The target is a bacterial type II toxin-antitoxin system MqsA family antitoxin, possibly just one domain of it.

Target sequence: MTCGICGETTTDGHVTVTLERGRTVAVFRGVPAQVCPQCGEEWVDGEDAKRLDAALAKLVEAGVQVDVRDYAAAA

Starting nanobody, numbered sequentially like the target: QVQLVESGGGLVQAGGSLRLSCAASGFDSGYNYSAWYRQAPGKEREWVAAIRWDTGITKYADSVKGRFTISRDNAKNTVYLQMNSLKPEDTAVYYCYVSNLERYWGQGTQVTVSA

The predicted pose of the binder on its target:
């Protein structure tokens, strides 16, 4: 794809996404992303982003302080 | 209520230095990526520098490498851009940018470098 900010062609990759909300830190390994070789921005698909946000919300509601997991893509 | 507030812009002579600051507030989520972009009149927005919060790894556009330094202060939730050896072609509005799942832009701060 084309990086939405700098216009360079992105490359396929997998990235680690670290999210914090309140006292909760959640780390998701292996998230599919398009990586811009120029600016280093990581573009996570909208469906994956929604899944990550929902997972974080559940961890926050459950009072989890730290969670590290491998990301499971949709299927 | 996420707010990014840039400061430190202004007018400076070529060869001079400025330090831009981007103070972030209203965030309840962490950020993996912070960057500075700039846009001169009549030109497209250009990436300048980036820093990964989790690793501290920095990247720079070739046009600023060796002259600009991006850094952060986690205690202040602030990202800095130290700009040295400024040139007239560095004149632009500089925007702070942060991302993780959502993307946020500051309002911009003007930097003008006179010959």
């Amino acid at each position: 794809m084309t990086c939405g900010i700098c216009g360079e062609t992105t490359t396929d990759g997998h990235v680690t996404v670290t999210l914090e909300r309140g006292r909760t830190v959640a780390v998701f390994r292996g998230v599919p992303a398009q990586v811009c070789p120029q600016c280093g921005e990581e573009w996570v698909d909208g469906e994956d982003a929604k899944r990550l946000d929902a997972a974080l919300a559940k961890l926050v509601e459950a009072g989890v302080q730290v969670d590290v997991r491998d990301y499971a893509a949709a299927a | 209520q996420v707010q990014l507030v840039e400061s430190g812009g202004g007018l400076v002579q070529a060869g001079g230095s400025l330090r831009l600051s981007c103070a972030a507030s209203g965030f309840d989520s962490g950020y993996n990526y912070s960057a500075w972009y700039r846009q001169a009149p009549g030109k497209e927005r250009e990436w300048v520098a980036a820093i990964r919060w989790d690793t501290g790894i920095t990247k720079y556009a070739d046009s600023v490498k060796g002259r600009f330094t991006i850094s952060r202060d986690n205690a202040k939730n602030t990202v800095y851009l130290q700009m040295n050896s400024l040139k007239p072609e560095d004149t632009a509005v500089y925007y702070c940018y942060v991302s993780n799942l959502e993307r946020y832009w500051g309002q911009g701060t003007q930097v003008t470098v006179s010959a």

All structures and binding effects here are computed predictions, not measurements.

The first mutant is R103M. The nanobody's CDR3 arginine forms a salt bridge with target E41, hydrogen-bonds to the E42 backbone and rests against W43. What happens to predicted binding is that it goes down, and no reliable bound arrangement emerges. Methionine is long but uncharged, so it probably cannot replace those polar interactions.

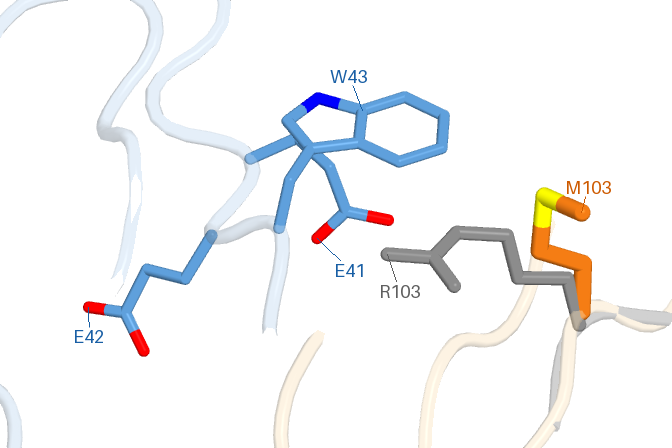
R103M overlaid on the earlier pose near target E41, E42 and W43, with the old side chain gray, the new one orange and target residues blue. The close-ups each come from a single predicted structure, whose polar contacts are dashed; the discussion ignores those that don't recur across predictions.

Next, again from the starting design, is K59R+Y97W. K59 in CDR2 hydrogen-bonds to the target's P37 backbone and touches C39 and G40, while Y97 in CDR3 lies against I5 and E41 and hydrogen-bonds to E41. The pair reduces predicted affinity and leaves the pose uncertain. Tryptophan is bulkier and lacks tyrosine's hydroxyl, but either mutation could be responsible.

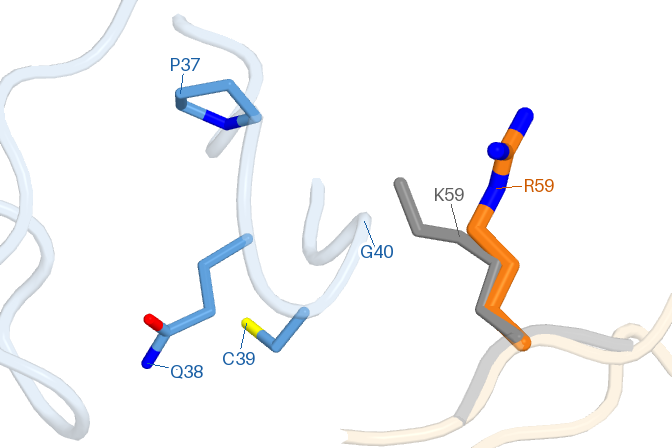
K59R overlaid on the earlier pose, beside target P37, Q38, C39 and G40.

In Y33L+W53T, the CDR1 tyrosine covers target C39, G40 and E41 and hydrogen-bonds to the C39 backbone, whereas W53 in CDR2 has no consistent contact. Relative to the starting design, this mutant seems to disfavor complex formation in the model, with no dependable pose. Losing the tyrosine is the likelier cause, though W53 could matter indirectly.

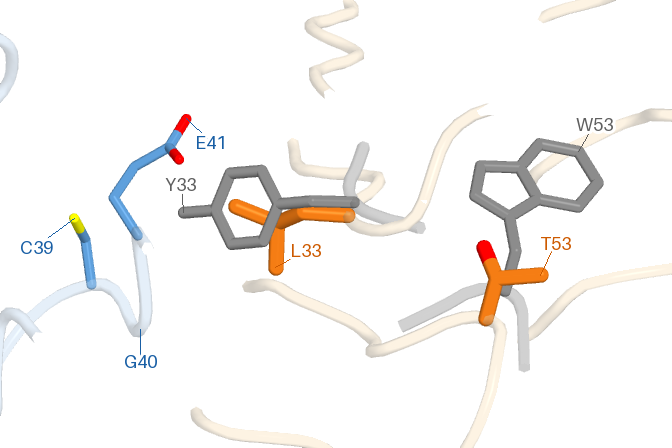
Y33L+W53T with target C39, G40 and E41.

N32Q+E102Y changes a CDR1 asparagine that only grazes target V17 and T18, and a CDR3 glutamate with no lasting contact. Predicted binding goes up sharply, making this the best design so far. Q32 reaches V17 and hydrogen-bonds to the T18 backbone, and Y102 lies against target D53 and hydrogen-bonds to it. Elsewhere, nanobody Y33 and W47 pick up target I5, W47 also meets C6, and Y37 lets go of I5. Glutamine's extra reach and the removal of a negative charge near D53 may both help, but their shares are unknown.

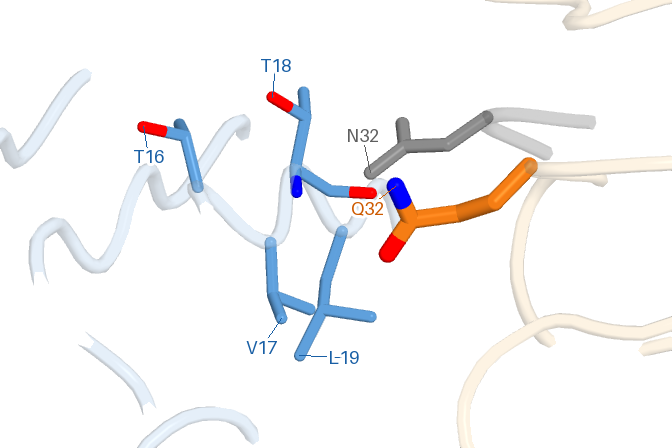
N32Q beside target T16, V17, T18 and L19.

From that design, Q32N+A50G shortens the glutamine contacting target V17 and T18 and trims a CDR2 alanine that brushes C39. These substitutions reduce predicted affinity, so both are dropped. N32 keeps the T18 hydrogen bond but loses V17, and G50 still skims C39. Nanobody Y33 loses I5, while K59 regains its bond to the P37 backbone. Slightly looser packing may be the reason, although neither mutation is tested alone.

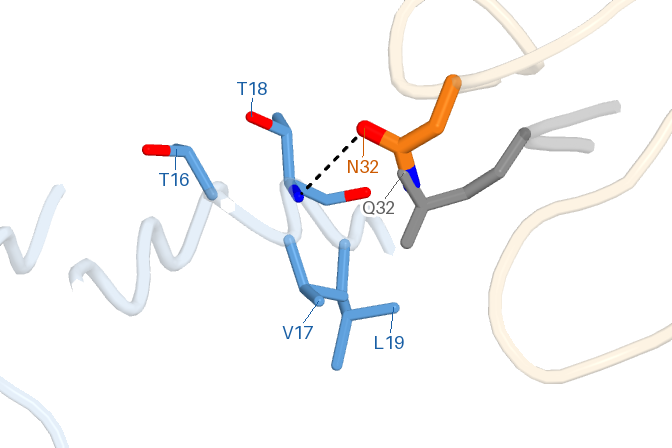
Q32N beside target T16, V17, T18 and L19.

A35G+Y97N alters two nanobody residues that touch target I5, with Y97 also contacting W43 and hydrogen-bonding to E41. Relative to the best design so far, the pair is predicted to strongly disfavor complex formation, and the binder cannot be placed reliably. Both side chains shrink, which probably takes away the nonpolar surface that I5 rests on.

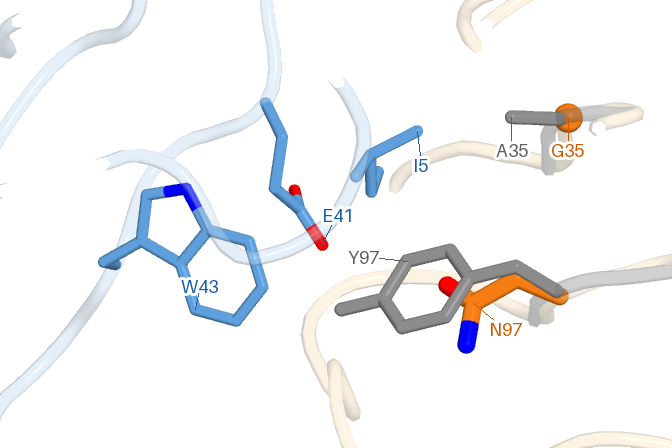
A35G+Y97N overlaid on the earlier pose, with target I5, E41 and W43.

In D28I+S99W, the CDR1 aspartate has a salt bridge and a backbone hydrogen bond with target R21, and the CDR3 serine hydrogen-bonds to E41. Modelled binding drops steeply, with no trustworthy pose. Isoleucine gives up the charge pairing, and tryptophan may crowd the space around E41. The two effects cannot be separated here.

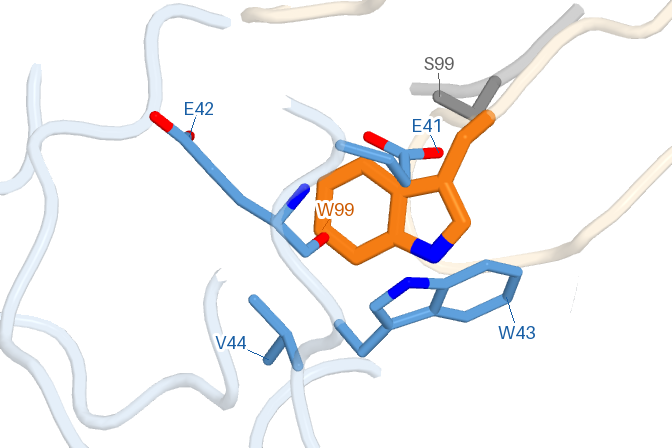
S99W overlaid on the earlier pose, near target E41, E42, W43 and V44.

R52H replaces a CDR2 arginine that hydrogen-bonds to the target's G40 backbone and forms a salt bridge with E42. The substitution greatly reduces predicted affinity, and the docking becomes uncertain. Histidine is shorter and mostly neutral, so this acidic stretch seems to need arginine's reach, its charge or both.

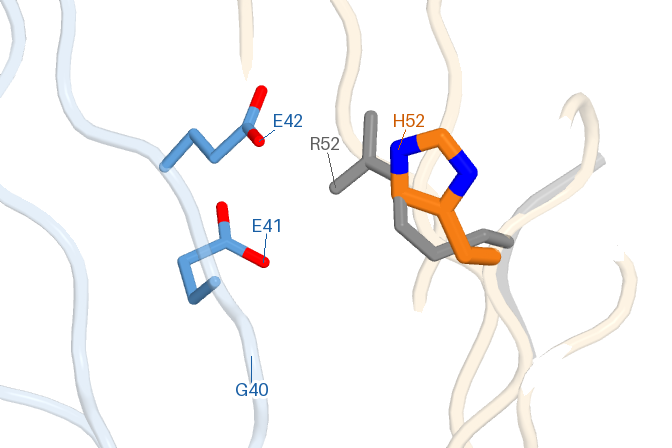
R52H with target G40, E41 and E42.

Y31I changes a CDR1 residue that has no regular contact with the target. Relative to the best design so far, it is predicted to favor complex formation, and it is carried forward. I31 makes no regular contact either, so the contacts don't explain the gain. An effect on the loop's shape is possible.

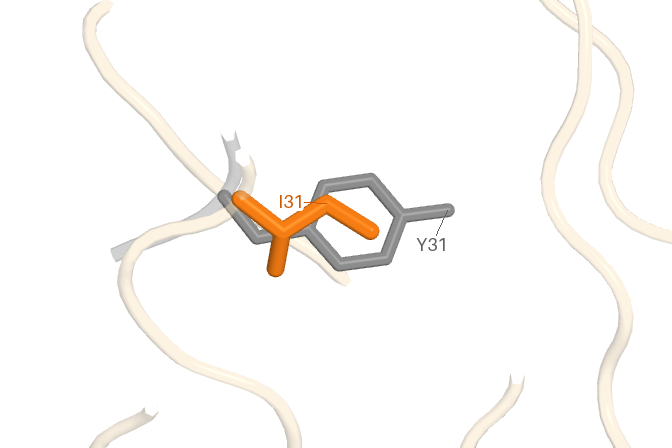
Y31I, with no target residue close enough to be drawn.

Y33K removes the nanobody tyrosine that now spans target I5, C39, G40 and E41 and bonds to the C39 backbone. Predicted binding goes down a long way, and no convincing pose remains. A positive charge might look suitable beside E41, but a thin, flexible lysine probably cannot stand in for the broad ring and its hydroxyl.

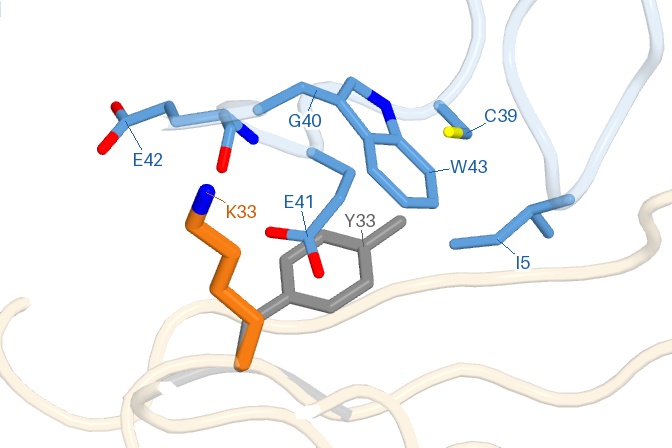
Y33K overlaid on the earlier pose, with target I5 and C39 through W43.

D28T+S29D changes two CDR1 neighbors that both engage target R21, D28 through a salt bridge and S29 through a hydrogen bond. The pair enhances predicted affinity and becomes the best design so far. D29 takes over the salt bridge and lies against R21, while T28 only brushes E20, R21 and G22. Framework R45 also gains contact with target I5, including a hydrogen bond to its backbone. The negative charge may simply be better placed at position 29, though neither mutation is isolated.

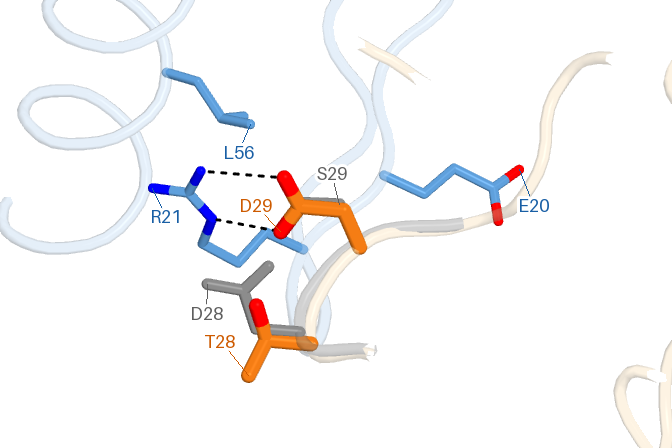
D28T+S29D near target E20, R21 and L56.

On this new background, R103G strips away the side chain that pairs with target E41 and leans on W43, at a position that also bonds to the E42 backbone. In the model it strongly disfavors complex formation, leaving no credible pose. Since methionine also fares poorly here, length alone seems insufficient, and arginine's charged, hydrogen-bonding tip probably matters.

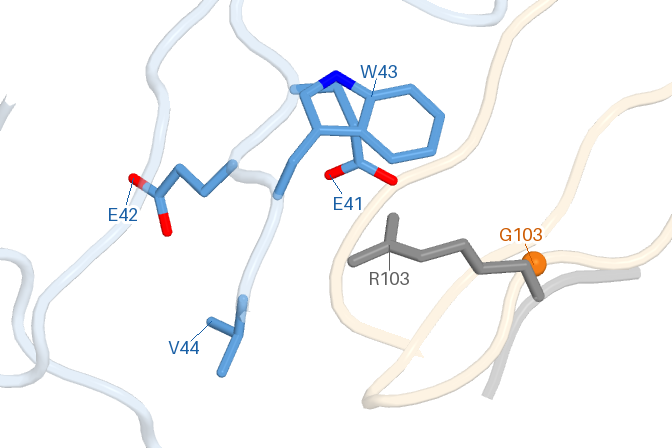
R103G overlaid on the earlier pose, near target E41, E42, W43 and V44.

A50L enlarges the CDR2 alanine that sits at the very edge of contact with target C39. Predicted binding falls heavily, and the binder has no well-defined placement. There is probably too little room for leucine, given that the earlier mutant with glycine here did keep a pose.

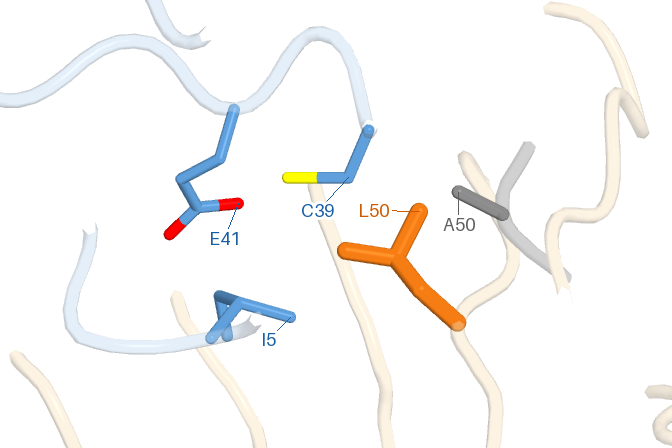
A50L with target I5, C39 and E41.

G30S+Y33R changes a CDR1 glycine whose backbone hydrogen-bonds to that of target E20, along with the tyrosine covering I5 and C39 through E41. The substitutions greatly reduce expected affinity, and the pose is unresolved. Serine could distort the backbone pairing, but the lysine result suggests that losing Y33 may be enough by itself.

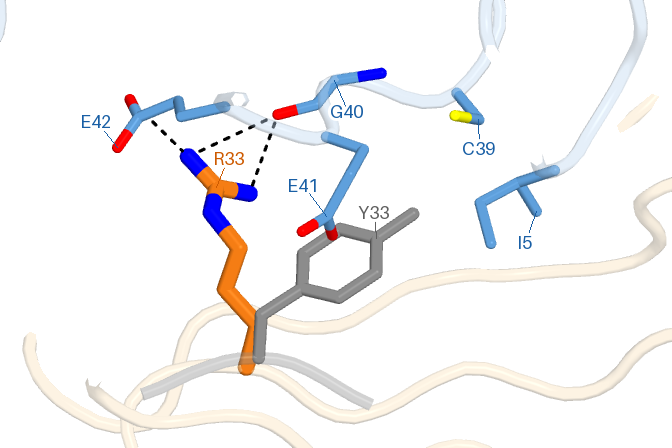
Y33R with target I5, C39, G40, E41 and E42.

D29E+Y97F lengthens the aspartate paired with target R21 and removes the hydroxyl from the tyrosine that touches I5 and hydrogen-bonds to E41. Relative to the best design so far, the mutant is predicted to strongly disfavor complex formation, with no reliable docking. Both changes look conservative, yet the lost bond to E41, a misplaced carboxylate, or both could account for it.

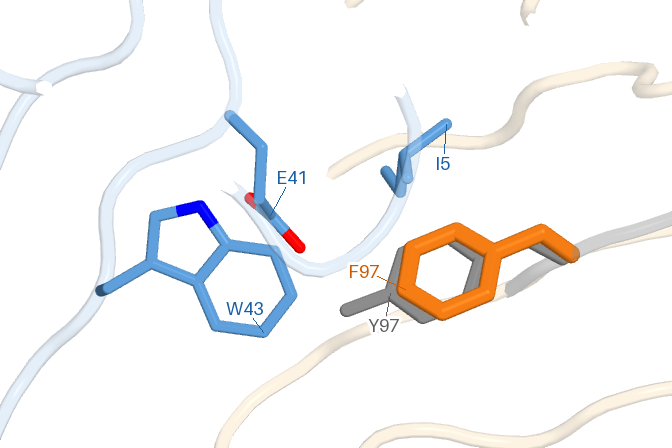
Y97F overlaid on the earlier pose, with target I5, E41 and W43.

Y33E+R52Y replaces the tyrosine lying over target I5 and C39 through E41, and the arginine that now bonds to the G40 backbone and pairs with both E41 and E42. Predicted binding goes down sharply, and no stable placement is found. Adding a negative charge and removing a positive one beside these glutamates is probably repulsive, on top of losing the ring at position 33.

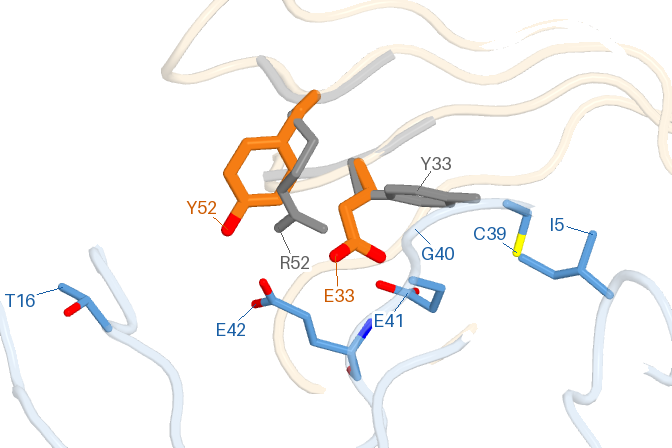
Y33E+R52Y overlaid on the earlier pose, with target I5, T16 and C39 through E42.

The best design overall carries D28T+S29D+Y31I+N32Q+E102Y. It is predicted to bind far better than the starting nanobody, and its interface is modelled with confidence.

Final sequence: QVQLVESGGGLVQAGGSLRLSCAASGFTDGIQYSAWYRQAPGKEREWVAAIRWDTGITKYADSVKGRFTISRDNAKNTVYLQMNSLKPEDTAVYYCYVSNLYRYWGQGTQVTVSA

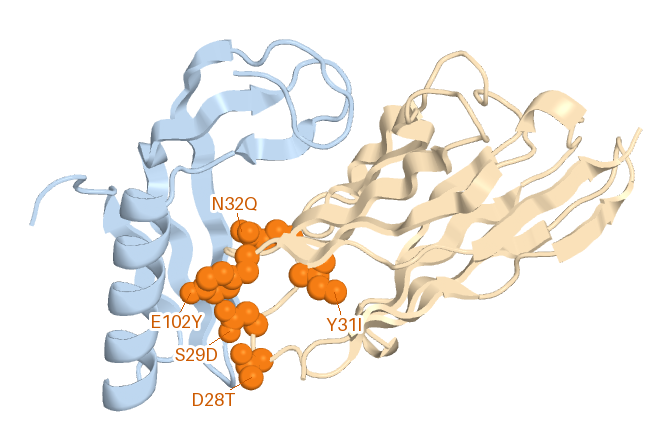
The whole final complex, with the target pale blue, the binder pale orange and the side chains that differ from the start shown as orange spheres.

The predictions favor a binder that meets the target's acidic E41 and E42 with positive charge and hydrogen-bond donors: arginines at 52 and 103, tyrosine at 97 and a small serine at 99. Around target I5 and the C39 loop they favor aromatic surface, led by Y33 and Y97, with a small residue at 50. Nanobody R45, W47 and W105 also contact this area, and L101 touches target L19 and L52, but none of those is varied.

The predicted gains come around this core. They favor aspartate at 29 facing target R21, glutamine at 32 reaching the T18 backbone, and tyrosine at 102 against D53, though each arrives with another mutation. T28 comes along with D29, I31 helps without a direct contact, and G30 retains the backbone pairing with E20.

The models argue against replacing either core arginine, losing the tyrosine at 33 or 97, adding bulk at 50 and probably 99, or putting negative charge beside the target's E41 and E42.